The starting design was a 117-residue nanobody modelled against a largely helical surface of the flagellar protein FliS from Veillonellaceae. All structures and binding effects described here were computed, not measured, and may be mistaken.

Target sequence: MTGQLQRNRSVSKDTERRKAMNTMYDAVMKMEQLLGVYERLIDDLAGYMKENGIDYTNDDSVHPAIMLYSEAGRIYSRLLRTRKMEDLLRMEGEYNLMNGMVNEMKAGAWANLSGEDVSRKVM

Starting nanobody sequence: EVQLVESGGGLVQTGGSLRLSCTASGSISSFIFMGWYRQVPGTQYELVAGISLVGVTDYEDSVKGRFTISRDNAKNTLYLQMNSLKPEDTGMYYCAGIGGRGRFSSWGQGTQVTVSS

This is the structural model for those sequences.
Amino acid sequence: MTGQLQRNRSVSKDTERRKAMNTMYDAVMKMEQLLGVYERLIDDLAGYMKENGIDYTNDDSVHPAIMLYSEAGRIYSRLLRTRKMEDLLRMEGEYNLMNGMVNEMKAGAWANLSGEDVSRKVM
Amino acid sequence: EVQLVESGGGLVQTGGSLRLSCTASGSISSFIFMGWYRQVPGTQYELVAGISLVGVTDYEDSVKGRFTISRDNAKNTLYLQMNSLKPEDTGMYYCAGIGGRGRFSSWGQGTQVTVSS
């Protein structure tokens, strides 16, 4: 019984170390996954704007694609500083919403929205 | 490749003000996000203030109401107005931008801000 108690303490300590390493590994993998999907979304938006003659360098630009592009960049900036899995999972939810908005915009669902309405949806 | 050069740091007393400038070698309109960062121990940069392509601003909680980020696309310059400075604001300040492909620009040497009691 004594040897079992000693092994149980040793196993518990090793289990805690492995759990901590697995948690850190999972967070790094999730962060890398999210960086990849946001980079792809940013590239897709830039390509869309180029193909449709939308100039995002214009100070007076209100086109929905410019708003989505700008917001994706802002979220990407925050992602680069995010380390906890809880926060990364929240940002995965933000990606899913952003990706859905991009698809709706490309499909023409936002054609009748005012600039104020677009701003409220994106921000 | 756009180069960013920080300036405007210095030594000021508590309650004082400084205006930091970040001058680019090319158009800052190519950045989807730009920001001022302060280096923390362990080589991590912490965002102090940032501004998006369309002008949405982000601030670290400790500087809200005291710092104002702005940019002048015609001068290819990003600014940080720092008011009501505290000793806690002391540090090396860097500017950086995220390009259209989602990577930070290179970090420069920064500009030192020192706030005395």
């Amino acid at each position: 019984m004594t040897g079992q108690l000693q092994r149980n303490r040793s196993v518990s300590k090793d289990t805690e170390r492995r759990k901590a390493m697995n948690t850190m590994y999972d967070a790094v993998m999730k962060m890398e996954q999210l960086l990849g999907v946001y980079e792809r979304l940013i590239d897709d938006l830039a390509g869309y704007m180029k193909e449709n003659g939308i100039d995002y360098t214009n100070d007076d630009s209100v086109h929905p694609a410019i708003m989505l592009y700008s917001e994706a960049g802002r979220i990407y900036s925050r992602l680069l500083r995010t380390r906890k899995m809880e926060d990364l999972l929240r940002m995965e939810g933000e990606y899913n919403l952003m990706n859905g908005m991009v698809n709706e915009m490309k499909a023409g669902a936002w054609a009748n929205l005012s600039g104020e309405d677009v701003s409220r949806k994106v921000m | 490749e756009v180069q960013l050069v920080e300036s405007g740091g210095g030594l000021v007393q508590t309650g004082g003000s400084l205006r930091l400038s970040c001058t680019a070698s090319g158009s800052i309109s190519s950045f989807i996000f730009m920001g001022w960062y302060r280096q923390v121990p362990g080589t991590q940069y912490e965002l102090v203030a940032g501004i998006s392509l369309v002008g949405v601003t982000d601030y670290e909680d400790s500087v809200k109401g005291r710092f104002t980020i702005s940019r002048d696309n015609a001068k290819n310059t990003l600014y940080l107005q720092m008011n009501s400075l505290k000793p806690e604001d002391t540090g090396m300040y860097y500017c950086a931008g995220i390009g259209g492909r989602g990577r930070f620009s290179s970090w420069g040497q920064g500009t030192q801000v020192t706030v005395s009691s």

Residues were numbered sequentially along each chain, not by an antibody scheme. The nanobody's CDR2 lay across target residues Tyr69, Ser70 and Arg74, with CDR1 alongside it near Ile42, Gly73 and Ser77. CDR3 reached the target's Glu39, Tyr76 and Leu80, and framework Leu47 rested on the target's Arg81. Each mutant was made from the running best, initially this design. Below, mutated positions belong to the binder and their contact partners to the target.

The mutation p.Val54Ala shortened a CDR2 residue that packed against Met67 and Ser70 and hydrogen-bonded to Ser70 through its backbone. In this variant, predicted binding was far weaker than in the running best. No reliable pose emerged. Alanine retains the backbone groups, so the loss of valine's nonpolar packing was the likelier cause.

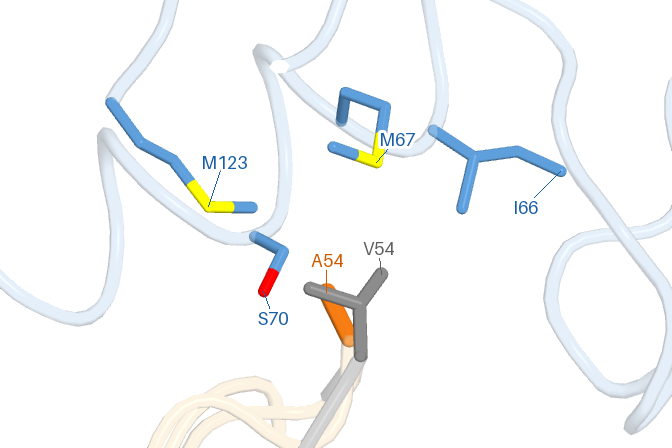
p.Val54Ala overlaid on the starting pose near Met67 and Ser70, with the old side chain gray, the new one orange and target residues blue. Dashes in these pictures mark polar contacts in a single prediction; only those that persist from model to model count as bonds in the text.

In p.Ser52Tyr, an aromatic ring replaced a CDR2 serine that hydrogen-bonded to Ser70 and touched Arg74. Binding was expected to be much weaker than the running best's. The mutant could not be placed with confidence, perhaps because tyrosine's hydroxyl sits on a side chain too large for this space.

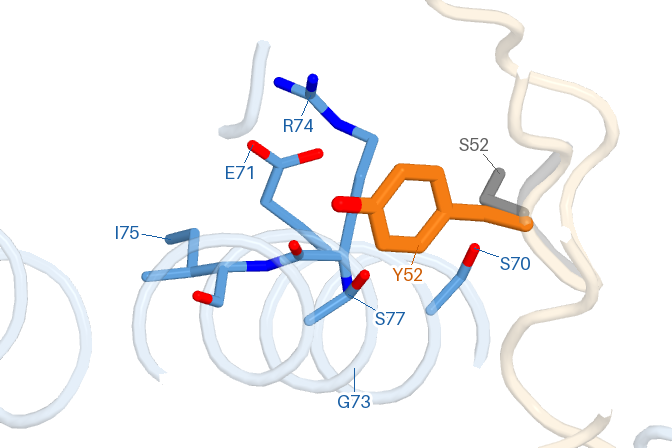
p.Ser52Tyr overlaid on the starting pose near Ser70, Gly73 and Arg74.

The same serine, partner to Ser70, became proline in p.Ser52Pro. With this change, the nanobody was predicted to bind far worse. Its position on the target was uncertain. Proline is compact, but it lacks a hydroxyl and constrains the backbone, and either property could have disturbed CDR2.

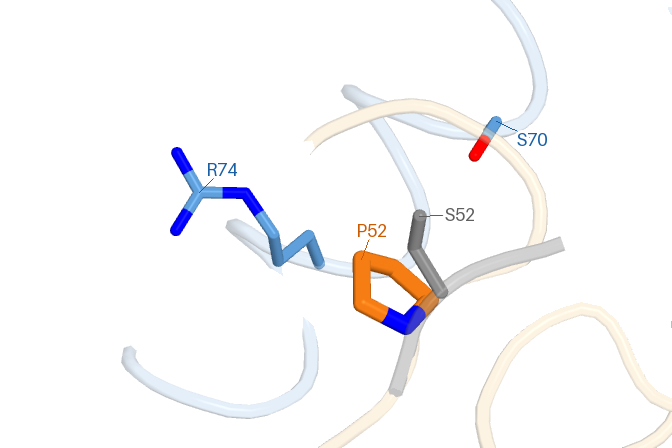
p.Ser52Pro overlaid on the starting pose beside Ser70 and Arg74.

The mutation p.Asp58Tyr replaced a CDR2 aspartate that lay against Arg74 and formed a salt bridge with it. Predicted binding dropped steeply. No dependable complex was obtained, suggesting that an aromatic ring could not stand in for the negative charge.

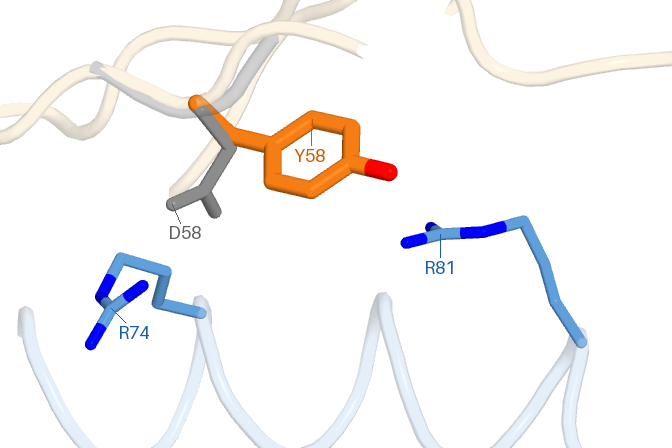
p.Asp58Tyr overlaid on the starting pose near Arg74 and Arg81.

In p.Gly99Arg, a long, positive side chain was added at a CDR3 position with no persistent target contact. Modelled binding was stronger, and this mutant became the running best. Arg99 made no lasting contact either, but the binder's Tyr37 gained a hydrogen bond to Ser77, and its Arg101 a salt bridge to Asp43. The benefit was probably indirect, as replacing a flexible glycine can change a loop's preferred shape.

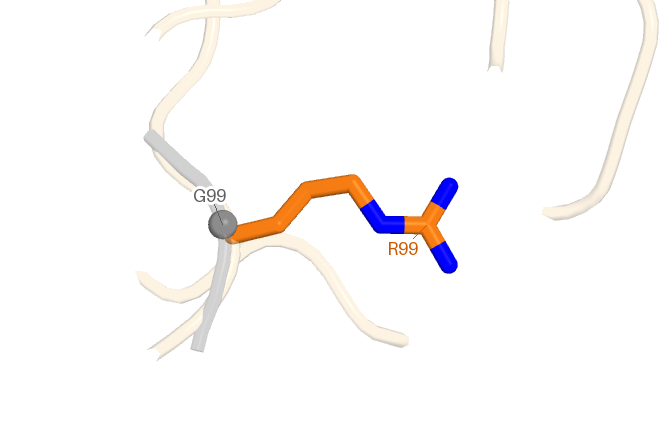
p.Gly99Arg, with no target residue near enough to be drawn.

With Arg99 carried forward, p.Phe33Ser removed a CDR1 ring that packed against Arg74 and Ser77. The expected binding was much weaker than the running best's. Ser33 hydrogen-bonded to Ser77, but the binder's Tyr37 lost its bond to that residue and its Phe104 left Leu80. A small polar group apparently could not replace the ring's broad packing surface.

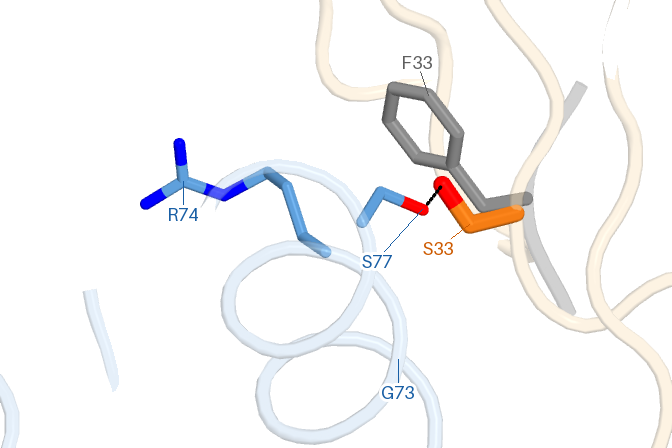
p.Phe33Ser beside Gly73, Arg74 and Ser77.

The mutation p.Asp58Glu lengthened the acidic partner of Arg74 by one methylene. The nanobody was predicted to bind about equally well, and the running best was unchanged. Glu58 kept the salt bridge, although the binder's Tyr37 lost its bond to Ser77 and its Val56 no longer packed on Arg74. Charge seemed to matter more here than exact length.

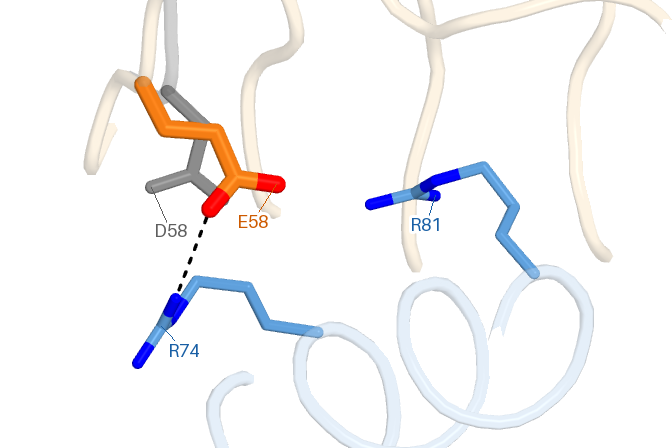
p.Asp58Glu near Arg74 and Arg81.

In p.Ile32Arg, arginine replaced a CDR1 isoleucine nestled against Ile42, Tyr69 and Gly73. Computed binding fell sharply. The nanobody adopted a different pose, in which Arg32 only grazed Tyr25 and Met29. The original, largely nonpolar site probably could not accommodate a long, charged side chain.

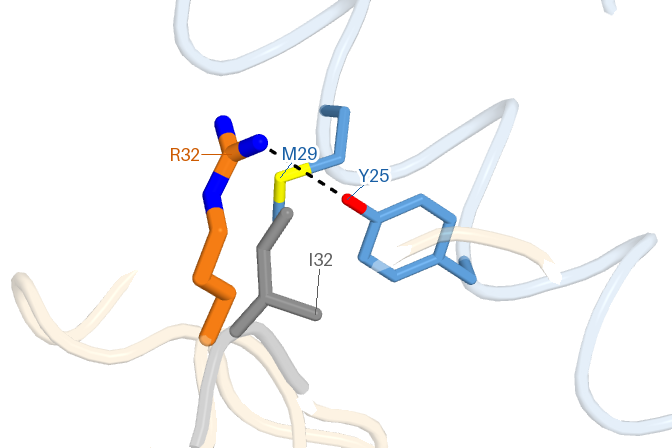
p.Ile32Arg near Tyr25 and Met29, with the earlier binder overlaid on the mutant's pose.

The mutation p.Phe33Gly removed the whole side chain that lay on Arg74 and Ser77. In this variant, predicted binding was far weaker than in the running best. No convincing pose was found. Together with the serine mutant, this suggested that position 33 needed the bulk of its ring.

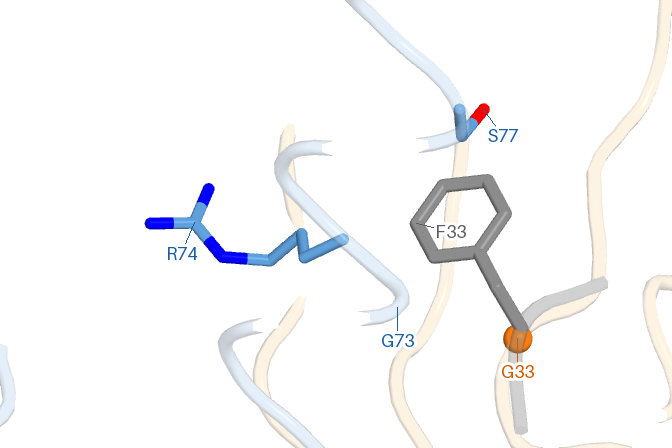
p.Phe33Gly overlaid on the running best's pose near Gly73, Arg74 and Ser77.

In p.Leu53Ile, an isomer replaced the CDR2 leucine that packed against Tyr56, Tyr69 and Ser70 and hydrogen-bonded to Ser70 through its backbone. Binding was expected to be much weaker than the running best's. The mutant had no well-defined placement. Since size and hydrophobicity were preserved, branching nearer the backbone may have spoiled the fit.

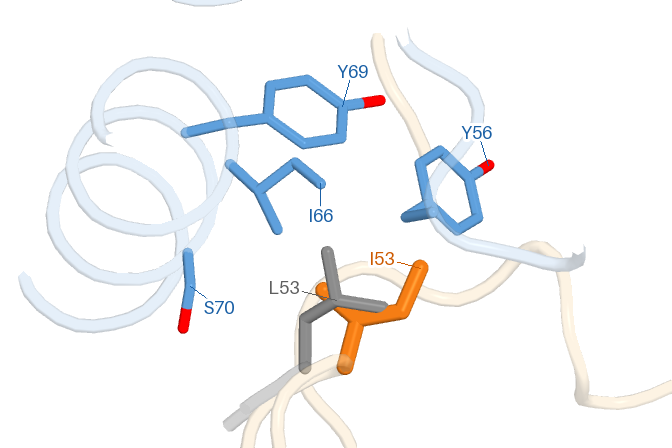
p.Leu53Ile among Tyr56, Ile66, Tyr69 and Ser70.

The mutation p.Leu53Phe exchanged the same leucine, lodged against Tyr56 and Tyr69, for an aromatic residue. The nanobody was predicted to bind far worse. Again the pose was unreliable. Rings can pack well with tyrosines, but this site seemed to select for leucine's particular shape.

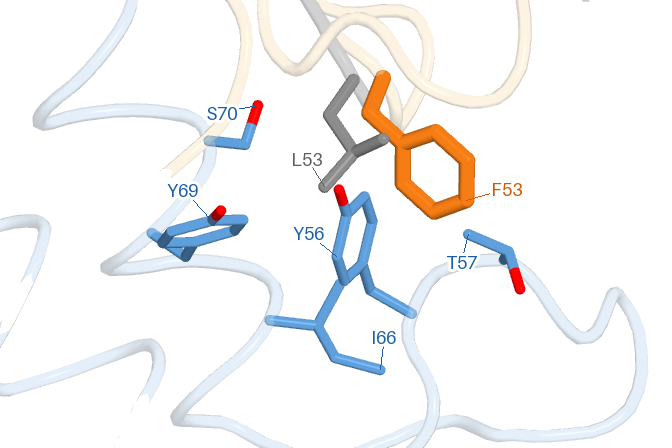
p.Leu53Phe among Tyr56, Ile66, Tyr69 and Ser70.

In p.Asp58Leu, the aspartate paired with Arg74 gave way to a nonpolar residue of similar shape. Predicted binding dropped markedly. No trustworthy complex resulted. Of the replacements tried here, only glutamate was tolerated, which pointed to the salt bridge as the requirement.

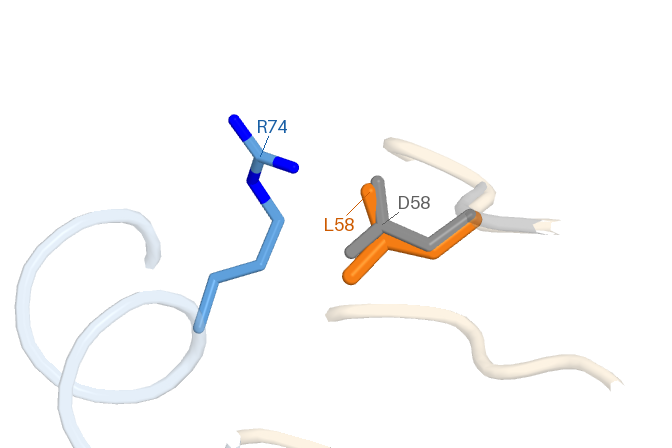
p.Asp58Leu overlaid on the running best's pose beside Arg74.

The mutation p.Val54His put a polar ring in place of the valine touching Met67 and Ser70. Modelled binding was much weaker than in the running best. The mutant could not be positioned reliably. As alanine had also fared poorly, the site appeared to favor a medium-sized nonpolar side chain.

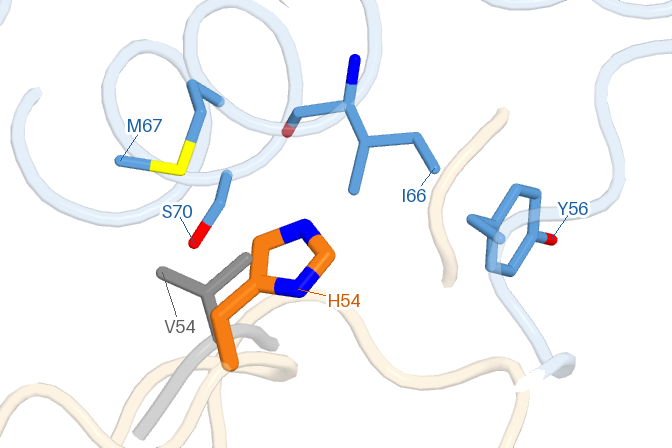
p.Val54His overlaid on the running best's pose near Ile66, Met67 and Ser70.

In p.Gly102Met, a flexible nonpolar side chain was added to a CDR3 glycine that only brushed Tyr76 in the running best. Expected binding was roughly on par, and the mutation was not kept. Met102 remained in equally marginal contact with Tyr76, so it presumably added little useful surface.

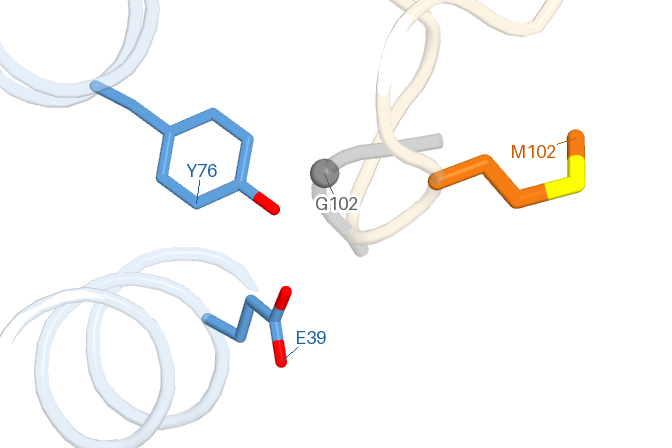
p.Gly102Met near Glu39 and Tyr76.

The mutation p.Ser52Glu introduced an acid where serine hydrogen-bonded to Ser70. The nanobody was predicted to bind far worse. No credible pose emerged, despite the positively charged Arg74 nearby. Like tyrosine and proline, glutamate probably could not reproduce the close fit of serine's small hydroxyl.

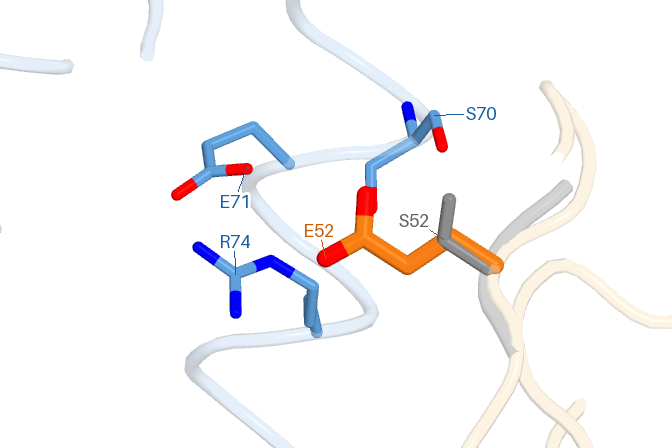
p.Ser52Glu overlaid on the running best's pose near Ser70, Glu71 and Arg74.

In p.Ile32Ala, the isoleucine against Ile42, Tyr69 and Gly73 was trimmed to a methyl side chain. Predicted binding rose, and this mutant became the running best. The pose shifted, and Ala32 packed only on Tyr69. Elsewhere in the binder, the Ser30 backbone gained a hydrogen bond to Tyr69, Phe33 reached Gly73 and Leu53 reached Ile66, while the Arg101–Asp43 salt bridge and the Phe104–Leu80 contact were lost. The smaller residue may have let CDR1 and CDR2 settle closer to the target, which would also fit arginine's poor result.

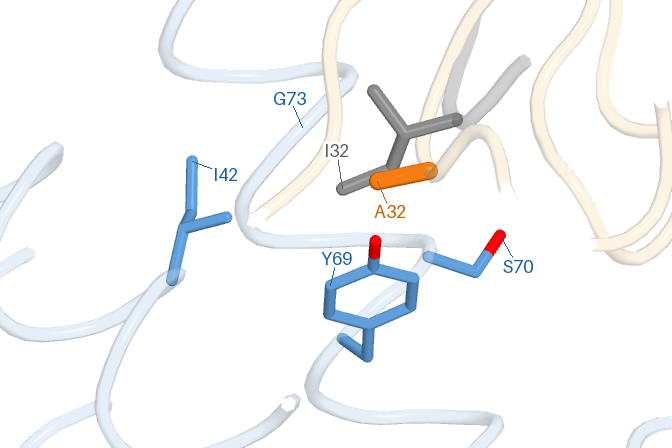
p.Ile32Ala near Ile42, Tyr69, Ser70 and Gly73.

The best design overall was p.Ile32Ala/p.Gly99Arg, with a confidently modelled interface and far better predicted binding than the start.

Final nanobody sequence: EVQLVESGGGLVQTGGSLRLSCTASGSISSFAFMGWYRQVPGTQYELVAGISLVGVTDYEDSVKGRFTISRDNAKNTLYLQMNSLKPEDTGMYYCAGIRGRGRFSSWGQGTQVTVSS

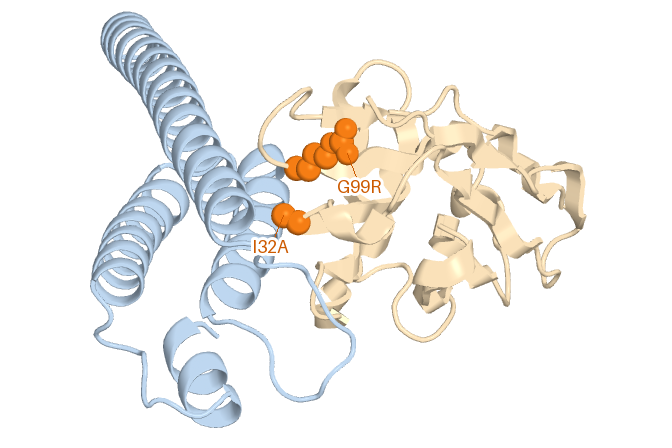
The final complex, with the target pale blue, the binder pale orange and the side chains of p.Ile32Ala/p.Gly99Arg as orange spheres.

On this target, the predictions favored a closely fitted CDR2: a small hydroxyl at binder position 52 for Ser70, leucine at 53 against Tyr56, Ile66 and Tyr69, valine at 54 against Met67, and an acid at 58 for Arg74. In CDR1, they favored phenylalanine at 33 across Gly73, Arg74 and Ser77, beside a small nonpolar residue at 32. CDR3 appeared more tolerant, benefiting from arginine at 99 and accepting methionine at 102. In the final model, its Arg101 made a backbone hydrogen bond to Asp43, although near the like-charged Lys50, and its Phe104 packed on Glu39, Ile42 and Tyr76. The predictions argued against reshaping binder residues 52–54, even conservatively, removing the charge at 58, stripping the ring from 33, or placing a long, charged side chain at 32.